The starting design is a helical minibinder of 88 residues, and its target is a VapC toxin family PIN domain ribonuclease from the PVC group.

Target: MVLVDTSIWIDHFRKANGTLASLLEAEAVVIHPFVLGELACGNLSNRKEIIALLHALPSASKAEDDEILLFIERHHLMGRGIGLMDVHLLASCALDVRLLLTRDNGNRHQGRLQVPGADRQAS

Starting binder: MSEEERRRRRRRIYTILLLGFLRFQQWVEDNIGDDDDDDEITEEEIEEFLDEFKDMLDRHYPDVAKDPDALSEILRRVKDLISSSFNQ

Co-folded model of the target and the binder:
């Protein structure tokens, strides 16, 4: 199961991304509630229908506020330019033993290819 | 039909609709190319894609494809979705 970040969804709505389509065909895609919310804040074609389709995907578990604070301390995420949204995506991946698919950008350096805790649950 | 089966089928249908939308974008890039800046997609191109998408459903989603009413509804909804999105 792969948690797909907002930037990947936006890229594919604007231009083809074969990786996302292949993951959807394999039924391997999970959407985070905050990713859905970020997409809903954007300018979507067929807004009602696209949101309904995204909402029907399996939803990632949202970490609680205390879990987020503990996750930040445990993984030393402070002072790295990582935003709270990205911390939530990383925390949800660690909770559900899922992979994160994201683009490299200035706000997501730690979250692109390395999900804290996910590898240890594979043992 | 149980409630669990209805929820699973509804979720699967919605995933297929989303897949159709995303596969169409890939199909346009492969068959029409990015050098066509008109953004207008013809009905002929849409129907050509829907034929290919139907073939994919026959191979990978036979539980849906074997039901002609469900298949027709899915193809109609995919067509409506891509037409609305690309003909704004």
């Amino acid at each position: 199961m792969v948690l797909v970040d907002t930037s990947i969804w936006i890229d594919h709505f604007r231009k083809a991304n074969g990786t996302l389509a292949s993951l959807l065909e394999a039924e391997a895609v999970v959407i985070h509630p905050f990713v859905l919310g970020e997409l809903a804040c954007g300018n979507l074609s067929n807004r009602k229908e696209i949101i309904a389709l995204l909402h029907a995907l399996p939803s990632a578990s949202k970490a609680e506020d205390d879990e987020i604070l503990l996750f930040i301390e445990r993984h030393h995420l402070m002072g790295r330019g990582i935003g709270l949204m990205d911390v939530h995506l990383l925390a949800s991946c660690a909770l559900d033993v899922r992979l994160l698919l994201t683009r490299d950008n200035g706000n997501r350096h730690q979250g692109r290819l390395q999900v804290p805790g996910a590898d240890r649950q594979a043992s | 039909m149980s409630e669990e089966e209805r929820r699973r089928r509804r979720r699967r249908i919605y995933t297929i609709l989303l897949l159709g939308f995303l596969r169409f974008q890939q199909w346009v890039e492969d068959n029409i190319g990015d050098d066509d800046d008109d953004d207008e997609i013809t009905e002929e191109e849409i129907e050509e894609f829907l034929d290919e998408f139907k073939d994919m459903l026959d191979r990978h989603y036979p539980d849906v494809a074997k039901d002609p009413d469900a298949l027709s509804e899915i193809l109609r909804r995919v067509k409506d979705l891509i037409s609305s999105s690309f003909n704004q």

The binder's first helix lays L17, L18, F21 and L22 across a largely hydrophobic patch that includes target W9, F13, L24 and L53. Binder R12 and R23 form salt bridges with target E27 and E25, while the fourth helix reaches target N46. All structures and changes in binding here are computed, not measured. Each variant is built from the best design so far, the incumbent, and compared with it.

Binder Y14, in the first helix, rests against target L53 and A56. Is Y14F worth making? Probably not, as binding is predicted to fall. The model no longer places the binder reliably. Only a hydroxyl is removed, which suggests that it matters, though the contacts don't show why.

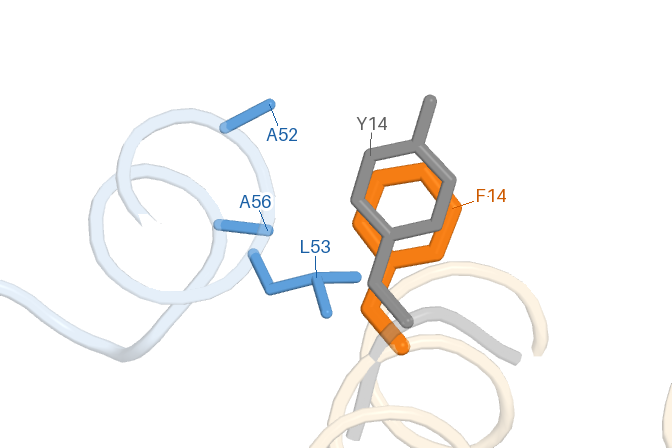
Y14F beside target A52, L53 and A56, with the old side chain gray, the new one orange and target residues blue. Each close-up shows one of several predicted models, with close polar atoms joined by dashes; a bond that most other predictions lack is treated as absent in the text.

Binder L17 also leans on target L53. What does L17F do to affinity? Predicted affinity falls, and the binding position becomes uncertain. A rigid ring may fit poorly where leucine sat.

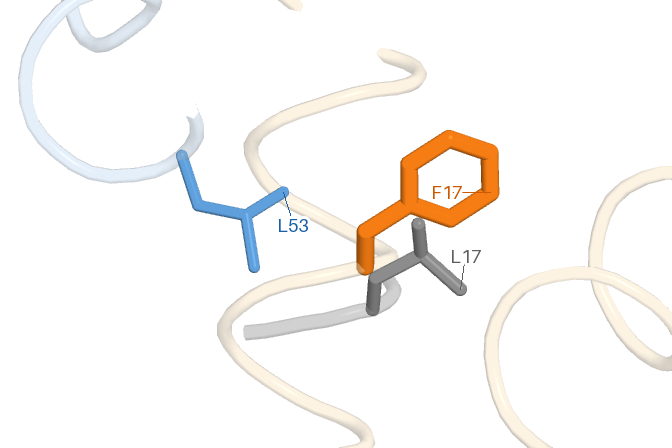
L17F beside target L53.

Binder R12 pairs its charge with target E27. If we make R12I, do we lose affinity? No, predicted affinity is about the same. Isoleucine only grazes E27, so the salt bridge appears dispensable. The starting design remains the incumbent.

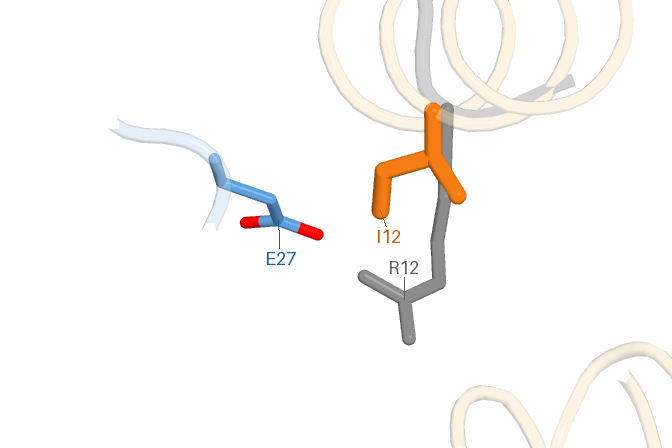
R12I beside target E27.

Binder F21 lies against target F13 and I50. Would F21R strengthen binding? No, modelled binding stays roughly level, and the change is not kept. Arginine still touches F13, perhaps through its hydrocarbon stem. Binder Q25 gains a hydrogen bond to the backbone of target R14, while binder Y61 loses its own to target E25.

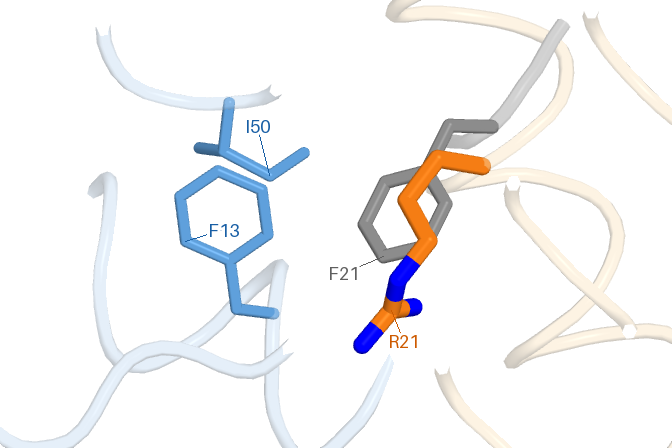
F21R beside target F13 and I50.

Binder L18 sits among target W9, L24, L53, L54 and L57. Is binding better after L18N, or not? It is predicted to be worse, with no dependable arrangement of the complex. These oily neighbors probably leave asparagine's amide without hydrogen-bonding partners.

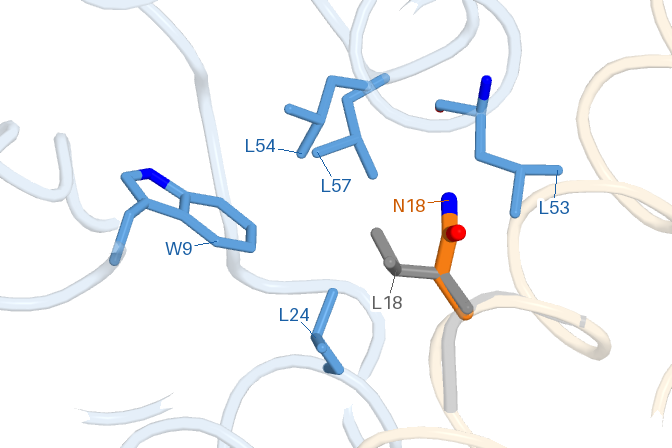
L18N laid onto the earlier design's pose, among target W9, L24, L53, L54 and L57.

Binder T15 only brushes target L24 and L57. Does T15R impair binding? No, it improves predicted binding and gives a new incumbent. Arginine lies along L24 and forms a salt bridge with target E27, so length and positive charge plausibly both help. Elsewhere, binder E29 gains contact with target K15, while binder L22 loses target F13 and binder Y61 loses its hydrogen bond.

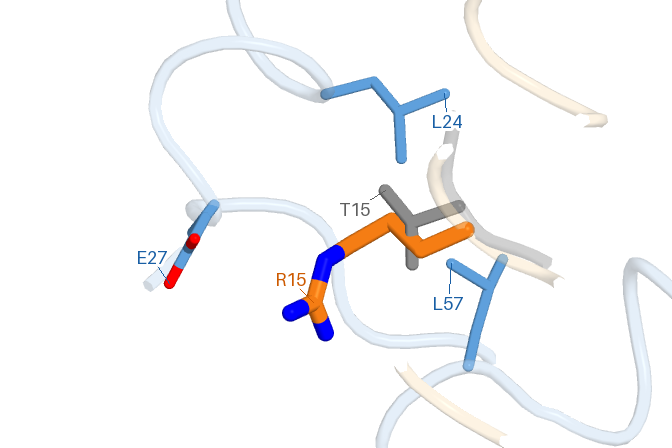
T15R beside target L24, E27 and L57.

That R15 now meets target L24 and E27, while binder L22 touches target H12 and L20. Is R15I together with L22G worthwhile? Probably not, since predicted binding drops sharply. No convincing complex emerges. Isoleucine gives up the charge, and glycine removes a hydrophobic side chain and tends to loosen helices, but the blame cannot be divided.

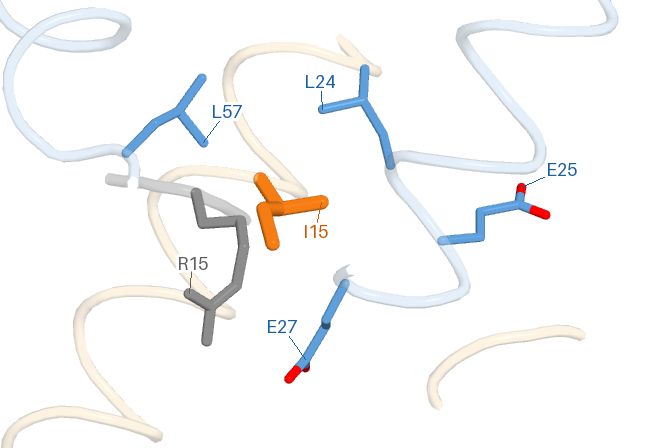
R15I beside target L24, E25, E27 and L57.

In the fourth helix, binder S85 hydrogen-bonds to target N46. How does affinity respond to S85T? Predicted affinity rises, and this variant becomes the incumbent. Threonine keeps the bond, while binder R15 eases away from target E27. The extra methyl may steady the hydroxyl, though no new contact explains the gain.

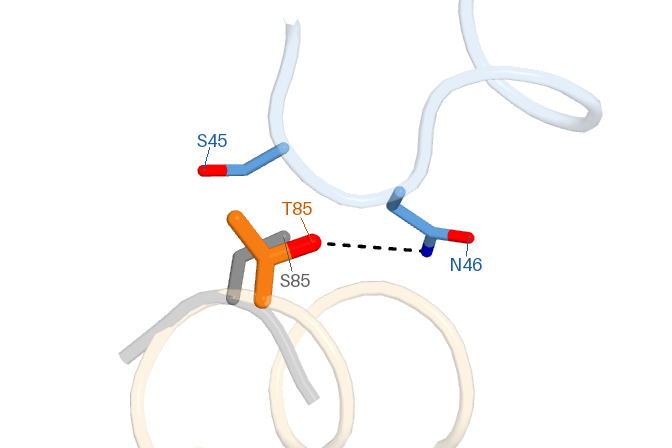
S85T beside target S45 and N46.

Binder R23 touches target A21 and forms a salt bridge with target E25. Does R23Y cost us affinity? Yes, predicted affinity falls steeply, and the binder has no settled position. Tyrosine cannot supply the positive charge that E25 probably favors, and its ring may fit badly too.

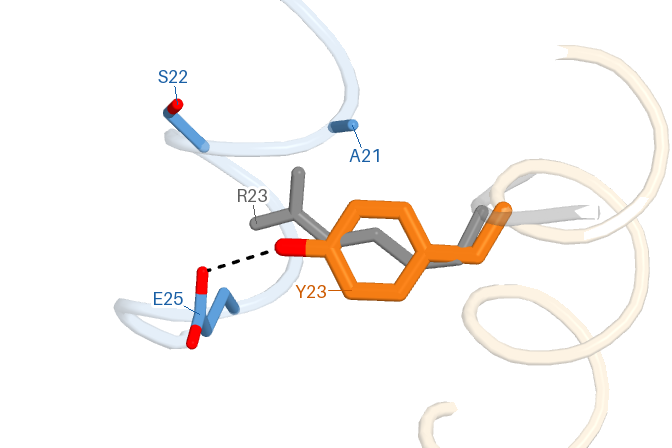
R23Y beside target A21, S22 and E25.

Binder R15 by now makes only glancing contact with target L24, E27, L57 and P58. If the binder carried R15Y, would it bind more strongly? No, it is expected to weaken instead. Tyrosine presses against all of these and hydrogen-bonds to the backbone of target V29. However, binder Y14, L18 and R23 lose contact with target A52, W9 and A21, respectively, so accommodating the ring may shift the helix.

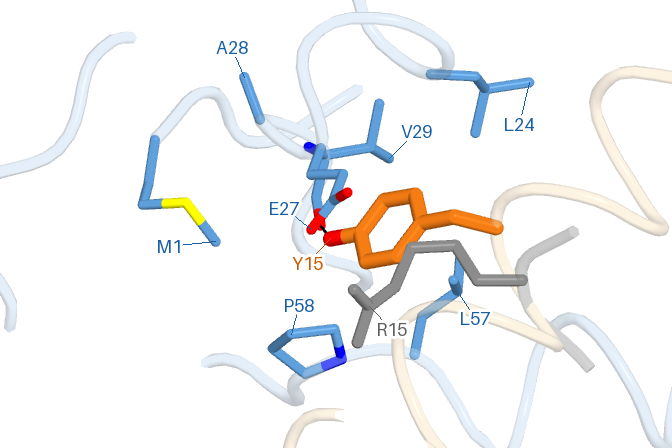
R15Y beside target L24, E27, V29, L57 and P58.

Binder Y14 covers target A52, L53 and A56, and binder L22 meets target H12, L20 and A21. Is binding better with Y14W plus L22P? It is predicted to be far worse, and the model cannot settle on a complex. Proline likely disrupts the first helix, and tryptophan may crowd its neighbors. Either could be responsible.

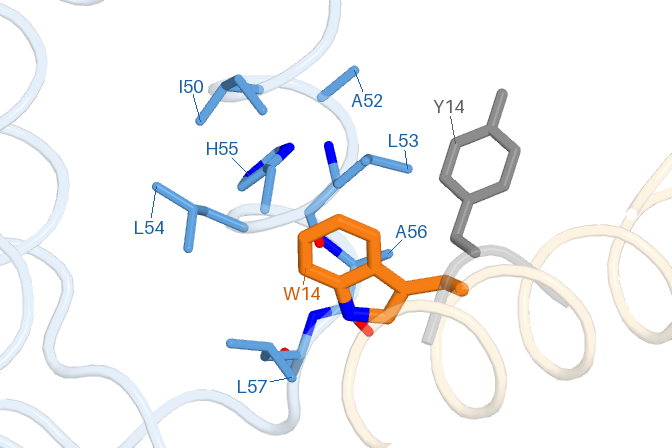
Y14W laid onto the earlier design's pose, near target A52, L53 and A56.

Binder Q26 skims target A16, G18 and A21, while binder E40, in a loop, has no steady target contact. Do Q26E and E40K together harm binding? No, predicted binding improves, and both are carried forward. E26 settles against A16, binder L22 regains target F13, and K40 makes no lasting contact. The shifted charges might help, but neither change can be credited alone.

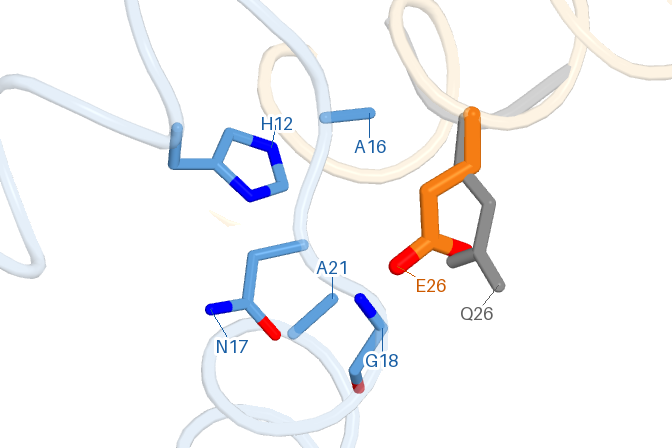
Q26E near target A16, G18 and A21.

Binder L81, in the fourth helix, lightly touches target N46, E49, I50 and L53. Is L81A worth a try? Probably not, given a large predicted loss of binding. The binder's placement becomes unreliable. Despite its light contacts, leucine may fill space that supports the interface or the binder's own fold.

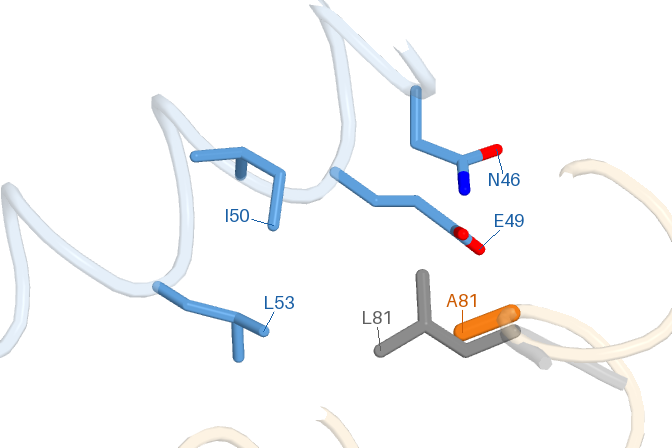
L81A beside target N46, E49, I50 and L53.

With L81 still grazing that patch and binder Y14 on target A52, L53 and A56, what do Y14E and L81M do together? Predicted affinity falls. Methionine meets target E49 and L53 and hydrogen-bonds through its backbone to target N46, but glutamate retains only L53. Losing the ring's coverage is a plausible cause, although the changes are not tested separately.

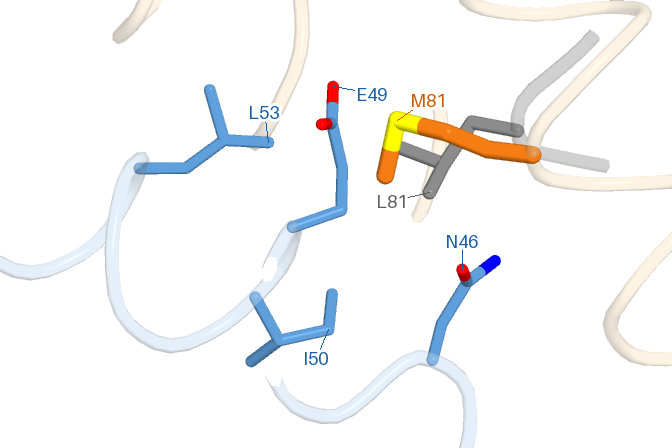
L81M beside target N46, E49, I50 and L53.

Binder L18 contacts target W9, L24, L53 and L57, and binder L22 contacts target H12, F13, L20 and A21. If we make L18T and L22R, do we lose affinity? Yes, the predicted loss is large, and no trustworthy binding position remains. Both put polar groups on a mostly hydrophobic surface, which probably explains the result without singling out either.

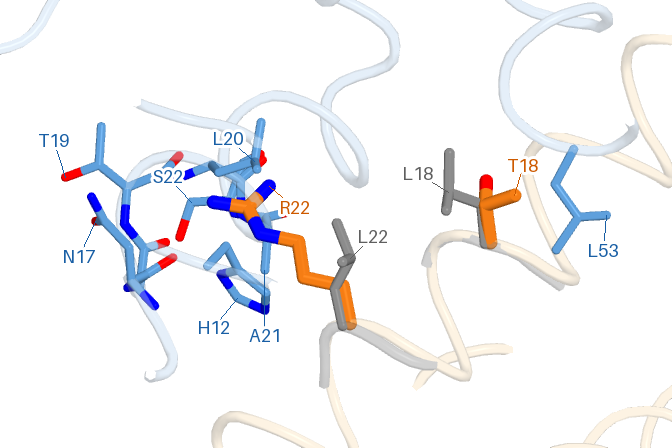
L22R and L18T laid onto the earlier design's pose, near target H12, L20, A21 and L53.

Binder R11 touches target A56, while binder E29 touches target K15 and A16 and hydrogen-bonds to the A16 backbone. Would R11K with E29L tighten binding? No, computed binding stays about the same, so the incumbent stands. Lysine keeps A56, and leucine keeps only its contact with A16. These positions seem tolerant, unless the effects cancel.

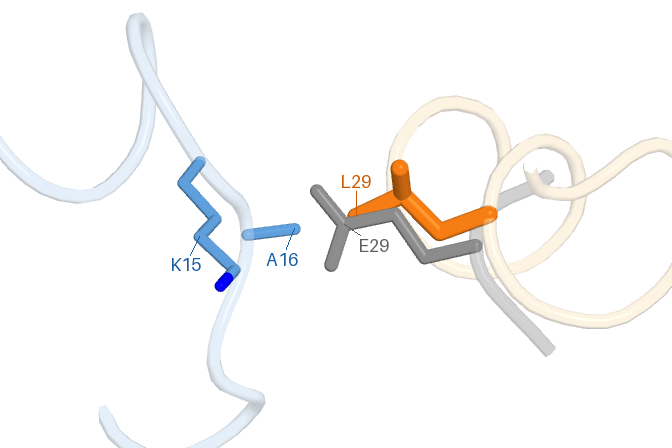
E29L beside target K15 and A16.

Binder T85 hydrogen-bonds to target N46. Is binding better after T85L, or not? The prediction is much worse. Leucine touches target S45 and N46 but cannot make the side-chain hydrogen bond, and its bulk may be unwelcome on this polar loop.

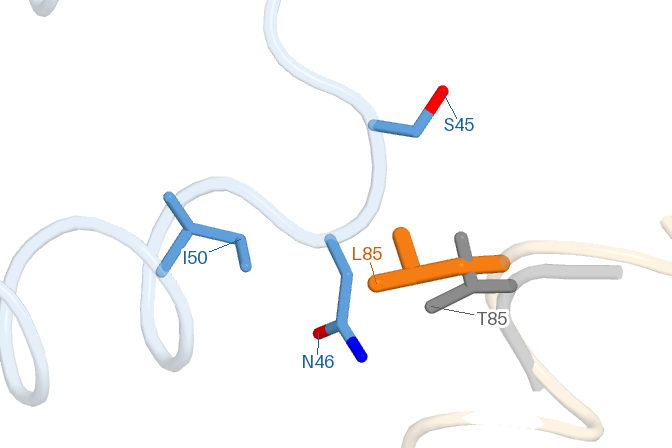
T85L beside target S45, N46 and I50.

Starting again from T85 and its bond to target N46, does T85E impair binding? Yes, predicted binding is severely impaired. Glutamate hydrogen-bonds to both target S45 and N46, yet binder Q25 loses its bond to the backbone of target F13. Hydrogen bonding alone seems insufficient here, and the site apparently prefers a small, uncharged side chain.

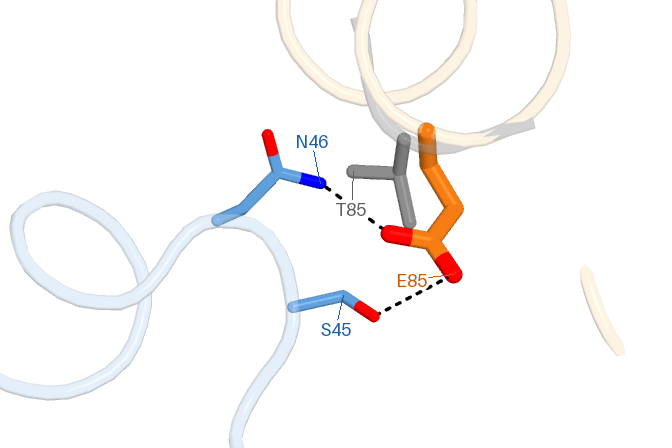
T85E beside target S45 and N46.

In the incumbent, binder loop residue Y61 hydrogen-bonds to the backbone of target E25. Is Y61F worth it? Probably, yes. A gain in binding is predicted, and the change is kept. Phenylalanine rests against target E25 and E27, while binder L22 trades target A21 for L24. Without its hydroxyl, the ring may be freer to find a closer fit.

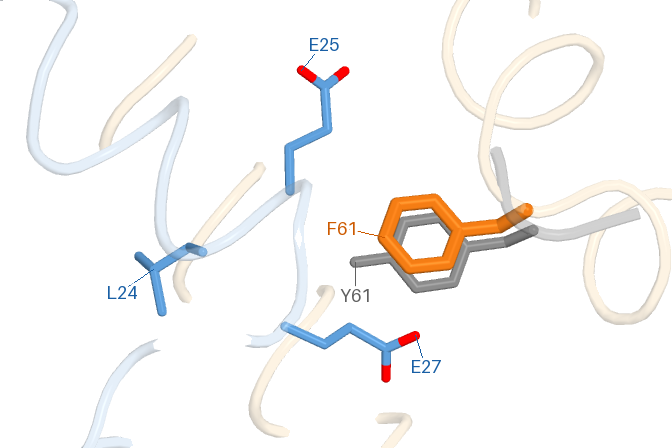
Y61F beside target L24, E25 and E27.

That variant is the best overall, carrying T15R, Q26E, E40K, Y61F and S85T. It is predicted to bind far better than the start, with a confidently modelled interface.

Final binder: MSEEERRRRRRRIYRILLLGFLRFQEWVEDNIGDDDDDDKITEEEIEEFLDEFKDMLDRHFPDVAKDPDALSEILRRVKDLISSTFNQ

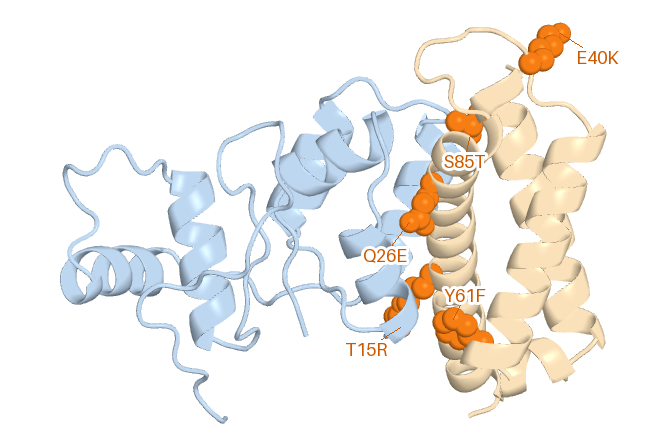
The final complex, with the target pale blue, the binder pale orange and side chains that differ from the start as orange spheres.

For this target, the predictions favor a first helix that covers the patch around target W9, F13, L24 and L53, with tyrosine at binder position 14 and leucines at 17, 18 and 22, though 22 was only changed in pairs. They favor arginine at binder position 23, facing target E25, and at 15, where it ends up against target A56, L57 and P58, hydrogen-bonded to the A56 backbone. Near target N46, the binder does best with leucine's bulk at 81 and a small hydroxyl side chain, preferably threonine, at 85. Phenylalanine suits 61, while binder positions 12 and 21, and perhaps 11 and 29, allow some freedom.

They argue against polar side chains at binder position 18, the aromatic replacements tried at 15, 17 and 23, alanine at 81, and long or charged residues at 85. Glycine and proline within the first helix also look risky.